An antibody Fv against a plasmid stabilization system protein

The starting design is an antibody Fv that sits against the strands and adjoining loops of a plasmid stabilization system protein. No experimental measurements enter this account: the structures and the binding effects are all computational predictions.

Target sequence: MTYRIVWQPNATNAAVRFLRDDPAGLAAVYEAVDTLAKEPRPAQSVAYGPTARRLRVGDYRVLYVIDDDVIHILVTHLGRTP

Starting Fv: VH: QVQLQESGAELVRPGASVKLSCKASGYTFTDHTMNWVKQRPGQGLEWIGNIDPSDGDTNYNQKFKDKATLTVDKSSNTAYIQLSSPTSEDSAVYYCTRYDEGKAYWGQGTTLTVSA VL: DIQLTQSPALMSASPGEKVTMTCSASSSVNNMYWYQQKPRSSPKPWIYLTSKLASGVPARFSGSGSGTSYSLTISSMEAEDAATYYCQQYSGITVTFGGGTKLELK

Backbone model:
Amino acid sequence: MTYRIVWQPNATNAAVRFLRDDPAGLAAVYEAVDTLAKEPRPAQSVAYGPTARRLRVGDYRVLYVIDDDVIHILVTHLGRTP
Amino acid sequence: QVQLQESGAELVRPGASVKLSCKASGYTFTDHTMNWVKQRPGQGLEWIGNIDPSDGDTNYNQKFKDKATLTVDKSSNTAYIQLSSPTSEDSAVYYCTRYDEGKAYWGQGTTLTVSA
Amino acid sequence: DIQLTQSPALMSASPGEKVTMTCSASSSVNNMYWYQQKPRSSPKPWIYLTSKLASGVPARFSGSGSGTSYSLTISSMEAEDAATYYCQQYSGITVTFGGGTKLELK
Repeated sequence: MTYRIVWQPNATNAAVRFLRDDPAGLAAVYEAVDTLAKEPRPAQSVAYGPTARRLRVGDYRVLYVIDDDVIHILVTHLGRTP
Repeated sequence: QVQLQESGAELVRPGASVKLSCKASGYTFTDHTMNWVKQRPGQGLEWIGNIDPSDGDTNYNQKFKDKATLTVDKSSNTAYIQLSSPTSEDSAVYYCTRYDEGKAYWGQGTTLTVSA
Repeated sequence: DIQLTQSPALMSASPGEKVTMTCSASSSVNNMYWYQQKPRSSPKPWIYLTSKLASGVPARFSGSGSGTSYSLTISSMEAEDAATYYCQQYSGITVTFGGGTKLELK
């Protein structure tokens, strides 16, 4: 199964801001998020809420919601640790 | 079977630091964040924060950032909440809870009473 | 942080009545989650992803909504449905609960 990935506006906006000062870090984030399409629950993620998981990518944390019934992933938040 | 077993009821004096525990079993402890929720008598639910047991990362509700410290002991599969300088406002039931794929598992709750 | 306001805070319904309660968010959210809590018990997952029933939840319950406005509906009140219902969101890093709606049997 291949999940459709949708980025919410606040996550997209955060990605654009991080891309300006850390293009290599954001490239890794995009690659890791794209991999969720085929592996929605990878080992570098933890269950965060009833349908939410948090994916670790270097200093970045990606919060996303999985809907297995419609095969969708919604990226809801992107943050960076100090 | 997933189980979250919380420590027993506590009665403490104001200012005496207290540490509550939540022992997890029936799952891989490091695969799920552990969340803590406060409920005062007759009142609603307040999320305190969570901790990722794999690396110790914590996130706190701003209201509780100077009150609560979340930790884990991976060797015993146990999560802790430490409350600094308790007051009567901290008297409540404290739940640990873990989410998984459209489900939530809740501990039975620990009643903390801070006597004047 | 997103604030959730539940209405009404307290309501009652007779067996067989349709019950609707609402949860309003201070800004748009993607989904709403609902819990049922009875006295002396921990909250139970009730509705997730806005409209999906948790395991064991009777078919008379439904959830709906989008953006800032969400609701939980019971098509025909049963005595066992008397409880407090909380809405919850977690589309950001923090988790927020609504203040609850206490539903009593009339």

Numbering is sequential along each chain. Binder residues carry VH or VL, and unprefixed residues belong to the target.

CDR-H1 makes backbone hydrogen bonds with A47, and the aspartates of CDR-H2 face R54 and R56. The target's Y48 meets both chains, while the loop at P50 and T51 lies among CDR-H3 and the aromatic side chains of VL. Farther out, VL K52 pairs with D67 and D69. Each design is built on and compared with the reference, the best design up to that point, initially this Fv.

The first design carries VL Y90K. The CDR-L3 tyrosine rests against G49, P50 and A52 and hydrogen bonds to T51. The binder with this replacement should bind the target far less avidly than the reference. No reliable bound arrangement emerges, so there are no new contacts to read. Presumably a flexible, charged lysine is a poor substitute for a ring against this uncharged loop. The tyrosine stays.

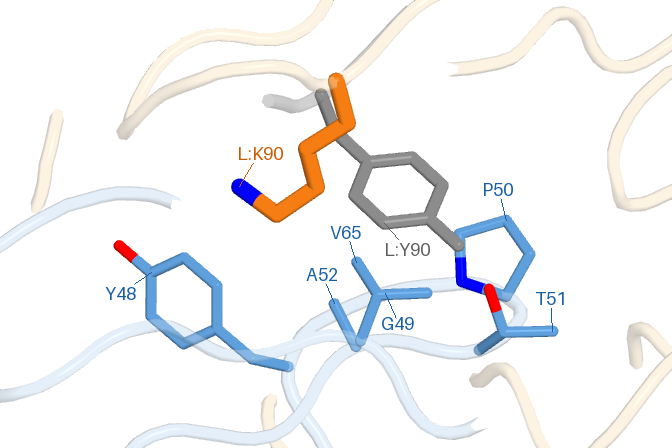
VL Y90K beside target Y48, G49, P50, T51 and A52, with the old side chain gray, the new one orange and target residues blue. Here and below, any dashes link polar atoms that lie close in one sampled model; the text counts only contacts that most of the models share.

VH D55N neutralizes a CDR-H2 aspartate that forms a salt bridge with R56. One would expect this variant to bind just about as tightly as the reference. The asparagine only grazes R56 and R61, and VH D52 and VH D57 lose their bridges to R54. These ion pairs may be worth little individually, as is common near solvent. The reference is unchanged.

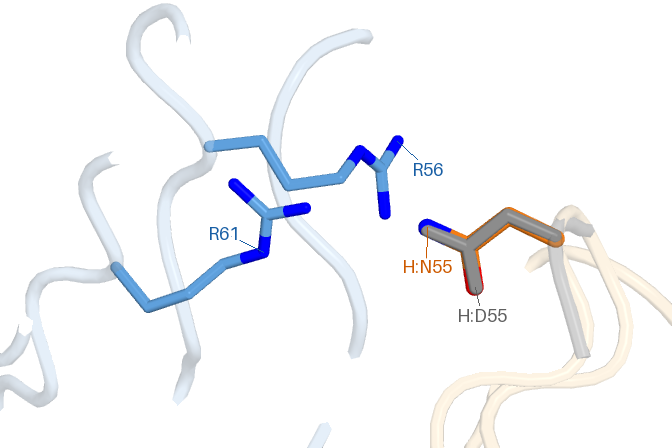
VH D55N with target R56 and R61.

VH D57P replaces another aspartate in that loop, this one paired with R54. Predicted engagement of the target wanes. Proline makes scant contact with R54, and VH D52 loses its bridge to R56. Since the previous design shed salt bridges harmlessly, proline's constraint on the backbone may matter as much as the missing charge. The aspartate is retained.

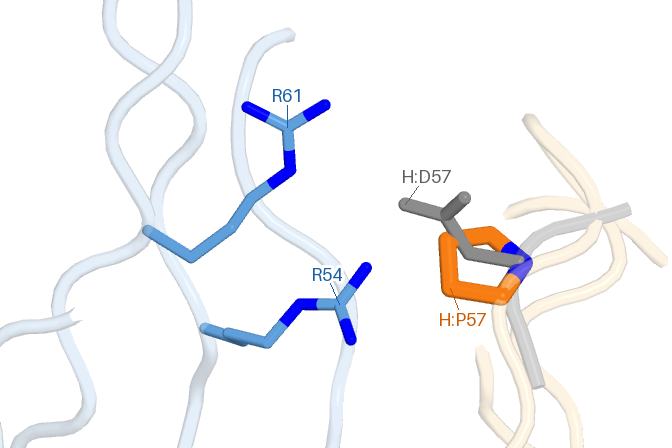
VH D57P with target R54 and R61.

VH D31Y alters a CDR-H1 residue whose contact is a main-chain hydrogen bond with A47. This binder should bind about as avidly as the reference. The bond survives and the ring finds no partner, although VH D52 and VH D55 gain contacts with R54. A position that works through its backbone can plausibly accept very different side chains. The replacement is not carried forward.

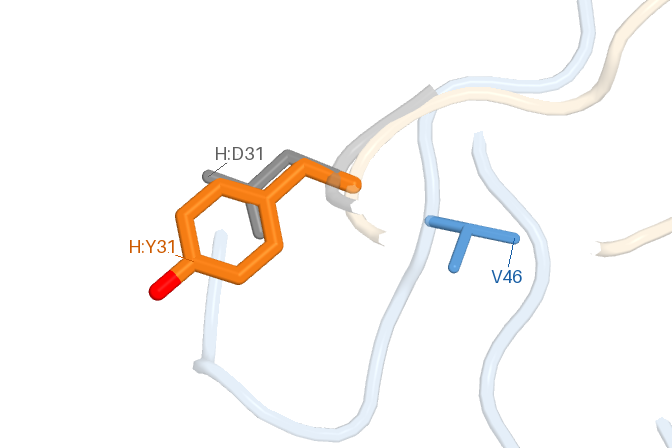
VH D31Y with target V46.

VH N59D puts a charge on a CDR-H2 residue that only skims Y48 and R54. The variant is expected to bind about as tightly as the reference. The aspartate hydrogen bonds to Y48 but forms no bridge with R54, and the new bond may merely repay the cost of taking water from a carboxylate. The asparagine remains.

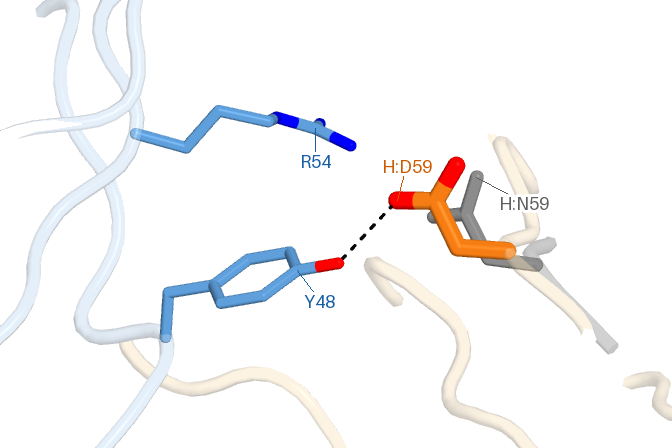
VH N59D with target Y48 and R54.

VL I93F enlarges a CDR-L3 residue that lies against H77 and bonds to Y48 through its backbone. Modelled engagement of the target intensifies. Phenylalanine keeps both interactions and also packs against Y48, R54, R61 and L63. Meanwhile VH N59 gains a hydrogen bond to Y48, and VH D52 settles against R54. The ring probably fills a recess that isoleucine left partly empty, and arginines make good walls for it, with their aliphatic stems and flat guanidinium groups. This design becomes the reference.

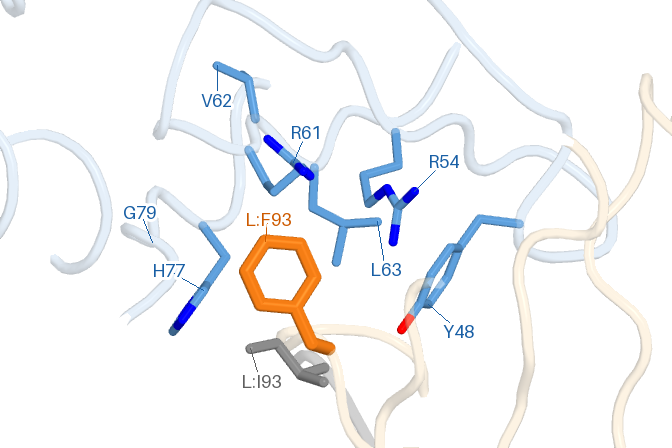
VL I93F among target Y48, R54, R61, L63 and H77.

The next design combines VH D52F/VL N30S. The aspartate contacts V46 and forms a salt bridge with R54, while the CDR-L1 asparagine leans on Q8. This binder should bind less avidly than the reference. The phenylalanine touches V46, Y48 and R54, the serine hydrogen bonds to Q8, and VL Y90 gains contact with Y48. However, the salt bridge is gone, VH T33 loses its V46 packing and a bond to A47, and VH N50 loses its bond to Y48. The ring may crowd these neighbors, though the two replacements cannot be judged separately. Neither is kept.

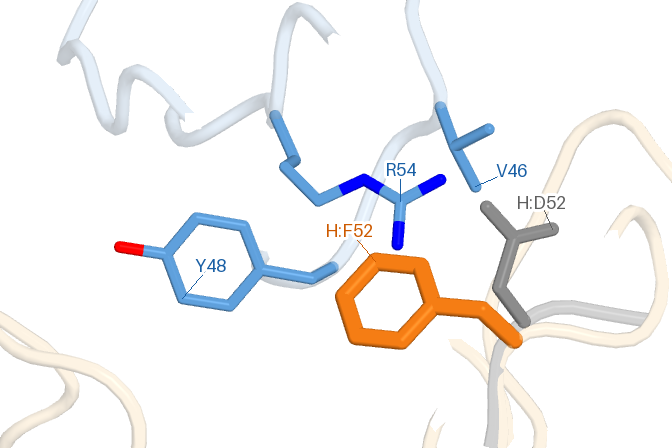
VH D52F with target V46, Y48 and R54.

VH E101K reverses a charge in CDR-H3, where the glutamate pairs with R41, sits near the like-charged D68 and makes a backbone hydrogen bond with P50. One would expect binding just about as tight as that of the reference. Lysine retains only the backbone bond. Between a basic and an acidic target residue, losing the attraction and relieving the repulsion may roughly cancel. The glutamate stays.

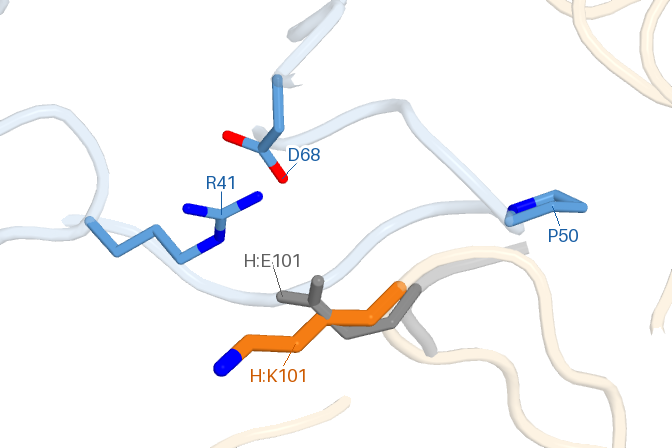
VH E101K with target R41, P50 and D68.

VL F93Y adds a hydroxyl to the ring that lies among Y48, R54, R61, L63 and H77. Predicted engagement weakens relative to the reference. Tyrosine reaches G79 and hydrogen bonds to the backbones of R61 and G79, but no longer packs on L63. Accommodating the hydroxyl probably draws the ring off that nonpolar contact, and the new bonds do not appear to compensate. Phenylalanine is retained.

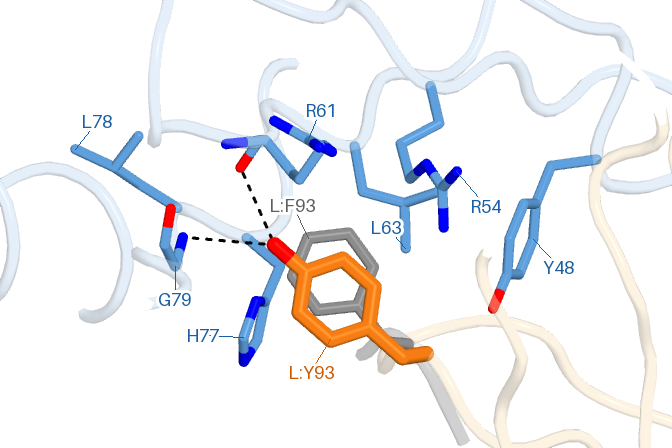
VL F93Y with target Y48, R54, R61, L63, H77 and G79.

In VH N50I/VL G92R, the CDR-H2 asparagine being replaced both packs against and hydrogen bonds to Y48, whereas the CDR-L3 glycine only brushes L63 and H77. The double variant should bind less avidly than the reference. Isoleucine keeps the packing without the bond, and arginine lies against H77. The lost bond could be responsible, but so could removing a flexible glycine next to VL F93 or adding positive charge near a basic surface. Both replacements are dropped.

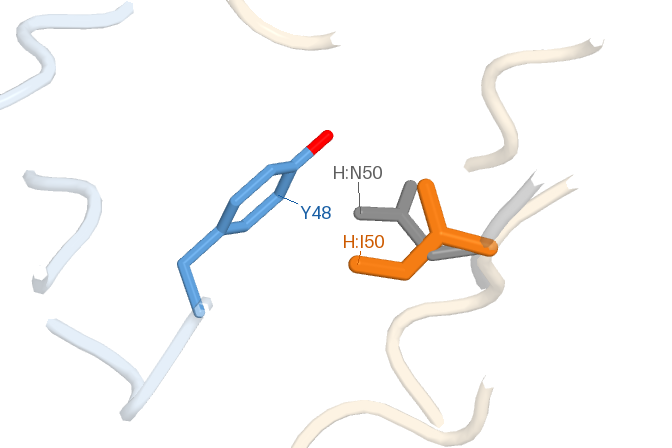
VH N50I with target Y48.

VL Y90F/S91N changes adjacent CDR-L3 residues. In the current reference the tyrosine contacts G49 and P50, without its original hydrogen bonds to T51, and the serine lightly touches L63, T76 and H77. One would expect this variant to bind more tightly. The phenylalanine now packs against Y48, A52 and L63, while the asparagine has no consistent target contact. Shedding the hydroxyl may let the ring settle into more nonpolar surroundings, although an effect of the asparagine on loop shape cannot be excluded. Both replacements enter the reference.

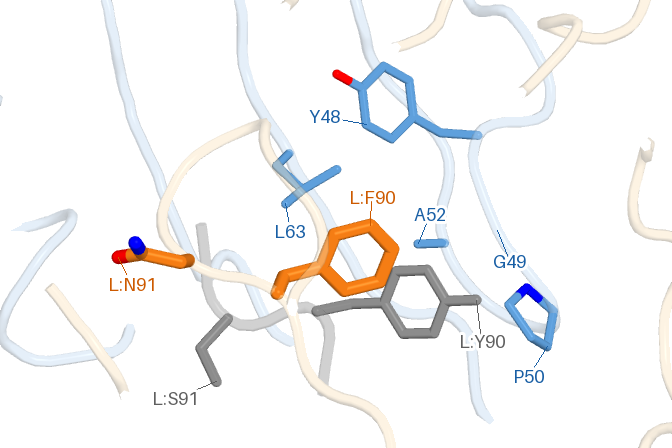
VL Y90F/S91N with target Y48, G49, P50, A52 and L63.

VL F93Q puts a polar amide in place of the ring, which now contacts Y48, R54, R61, L63, H77 and G79. Modelled engagement falls sharply. Glutamine scarcely reaches Y48, and the backbone bond is lost. VH N50 also lets go of Y48, and VH T33 of V46. New contacts, from VH E101 to R53 and from VL F90 to P50, do not make up for this. The ring seems both to fill its recess and to steady the surrounding interface, and it stays.

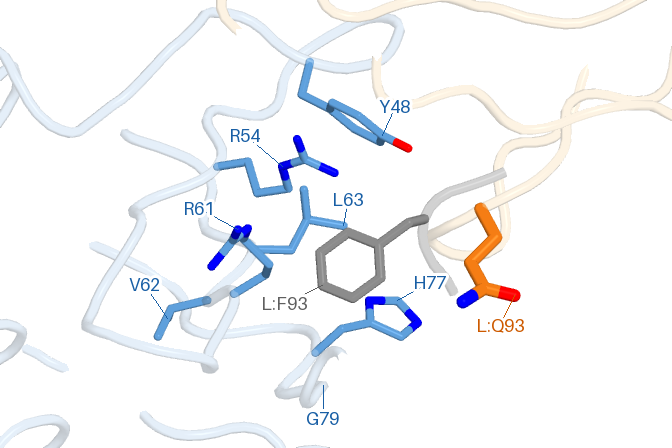
VL F93Q with target Y48, R54, R61, L63, H77 and G79.

VH T30K/VL F90H replaces a CDR-H1 threonine that just grazes V46 and the phenylalanine lying against Y48, A52 and L63. This binder should bind less avidly than the reference. Lysine remains as peripheral as threonine. Histidine contacts G49, P50 and A52 but gives up Y48 and L63, and VL N30 loses a hydrogen bond to Q8. The smaller, more polar ring is the likelier cause, though it is not tested alone. The reference stands.

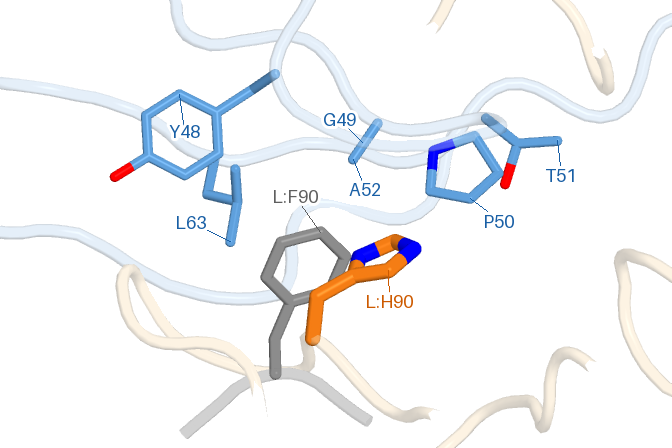
VL F90H with target Y48, G49, P50, A52 and L63.

VH N50I/VL N30Y replaces two asparagines, the first bonded to Y48 and the second bonded to Q8 and touching L74. One would expect weaker binding than with the reference. Isoleucine again packs on Y48 without a hydrogen bond. Tyrosine spreads over Q8, N10, T76 and H77 and bonds to N10, but the Q8 bond and L74 contact go, as does the contact of VL L49 with D67. Both designs containing VH N50I lose ground, which suggests that the bond to Y48 matters, although each has a second replacement. Neither change is kept.

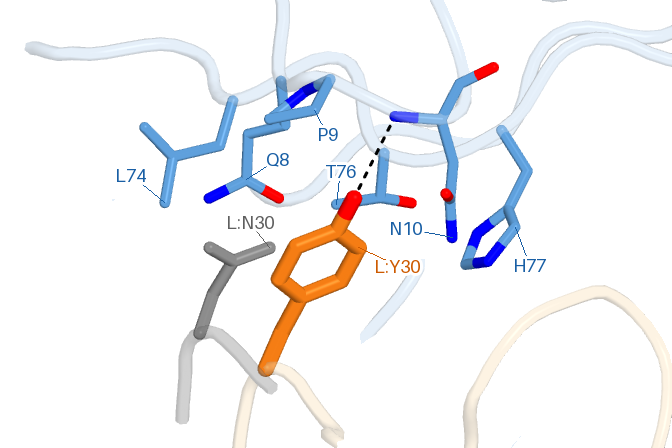
VL N30Y with target Q8, N10, L74, T76 and H77.

VH G102A adds a methyl group to a CDR-H3 glycine that by now makes only slight contact with P50. Predicted engagement of the target strengthens. The alanine itself just brushes T51, but VH E101 gains a backbone hydrogen bond with T51, and VL Y33 bonds to the backbone of P50. The benefit is probably indirect, with alanine restricting the loop to a shape that aligns its neighbors. This design becomes the reference.

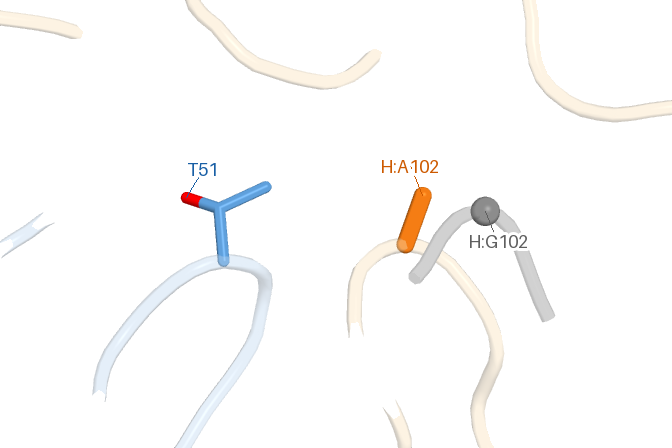
VH G102A with target T51.

The best design overall therefore carries VH G102A/VL Y90F/S91N/I93F. It is predicted to bind far better than the starting Fv, and its interface is modelled with confidence.

Final Fv: VH: QVQLQESGAELVRPGASVKLSCKASGYTFTDHTMNWVKQRPGQGLEWIGNIDPSDGDTNYNQKFKDKATLTVDKSSNTAYIQLSSPTSEDSAVYYCTRYDEAKAYWGQGTTLTVSA VL: DIQLTQSPALMSASPGEKVTMTCSASSSVNNMYWYQQKPRSSPKPWIYLTSKLASGVPARFSGSGSGTSYSLTISSMEAEDAATYYCQQFNGFTVTFGGGTKLELK

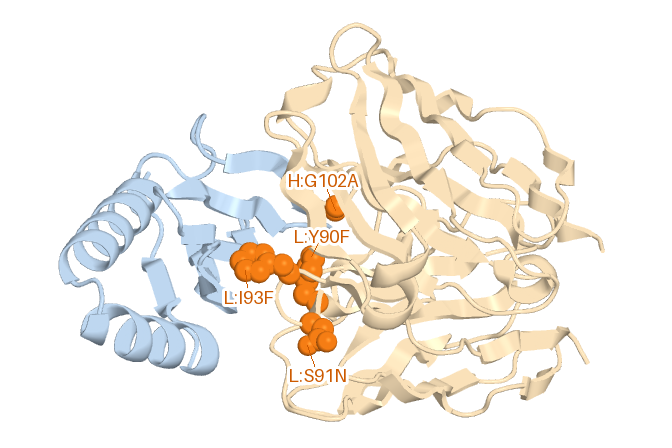
The final complex, with the target pale blue, the binder pale orange and side chains that differ from the start shown as orange spheres.

For this target, the predictions favor nonpolar aromatic packing around Y48 and L63, supplied by CDR-L3. VL 93 does best with phenylalanine, ahead of isoleucine, tyrosine and especially glutamine. VL 90 also appears to suit phenylalanine, accompanied here by VL N91, while designs with histidine or, above all, lysine there fare poorly. Around these rings, the models favor keeping the backbone pairing of CDR-H1 with A47, probably the hydrogen bond from VH N50 to Y48, and alanine at VH 102 beside the P50 and T51 loop.

Individual charges seem to matter less, since VH 31, 55, 59 and 101 each tolerate a change of charge with no predicted gain. The acidic CDR-H2 still complements R54, R56 and R61, and the predictions argue against proline at VH 57 and, less certainly, a bulky ring at VH 52. Extra hydrogen bonds are not favored when they come at the expense of the central nonpolar packing.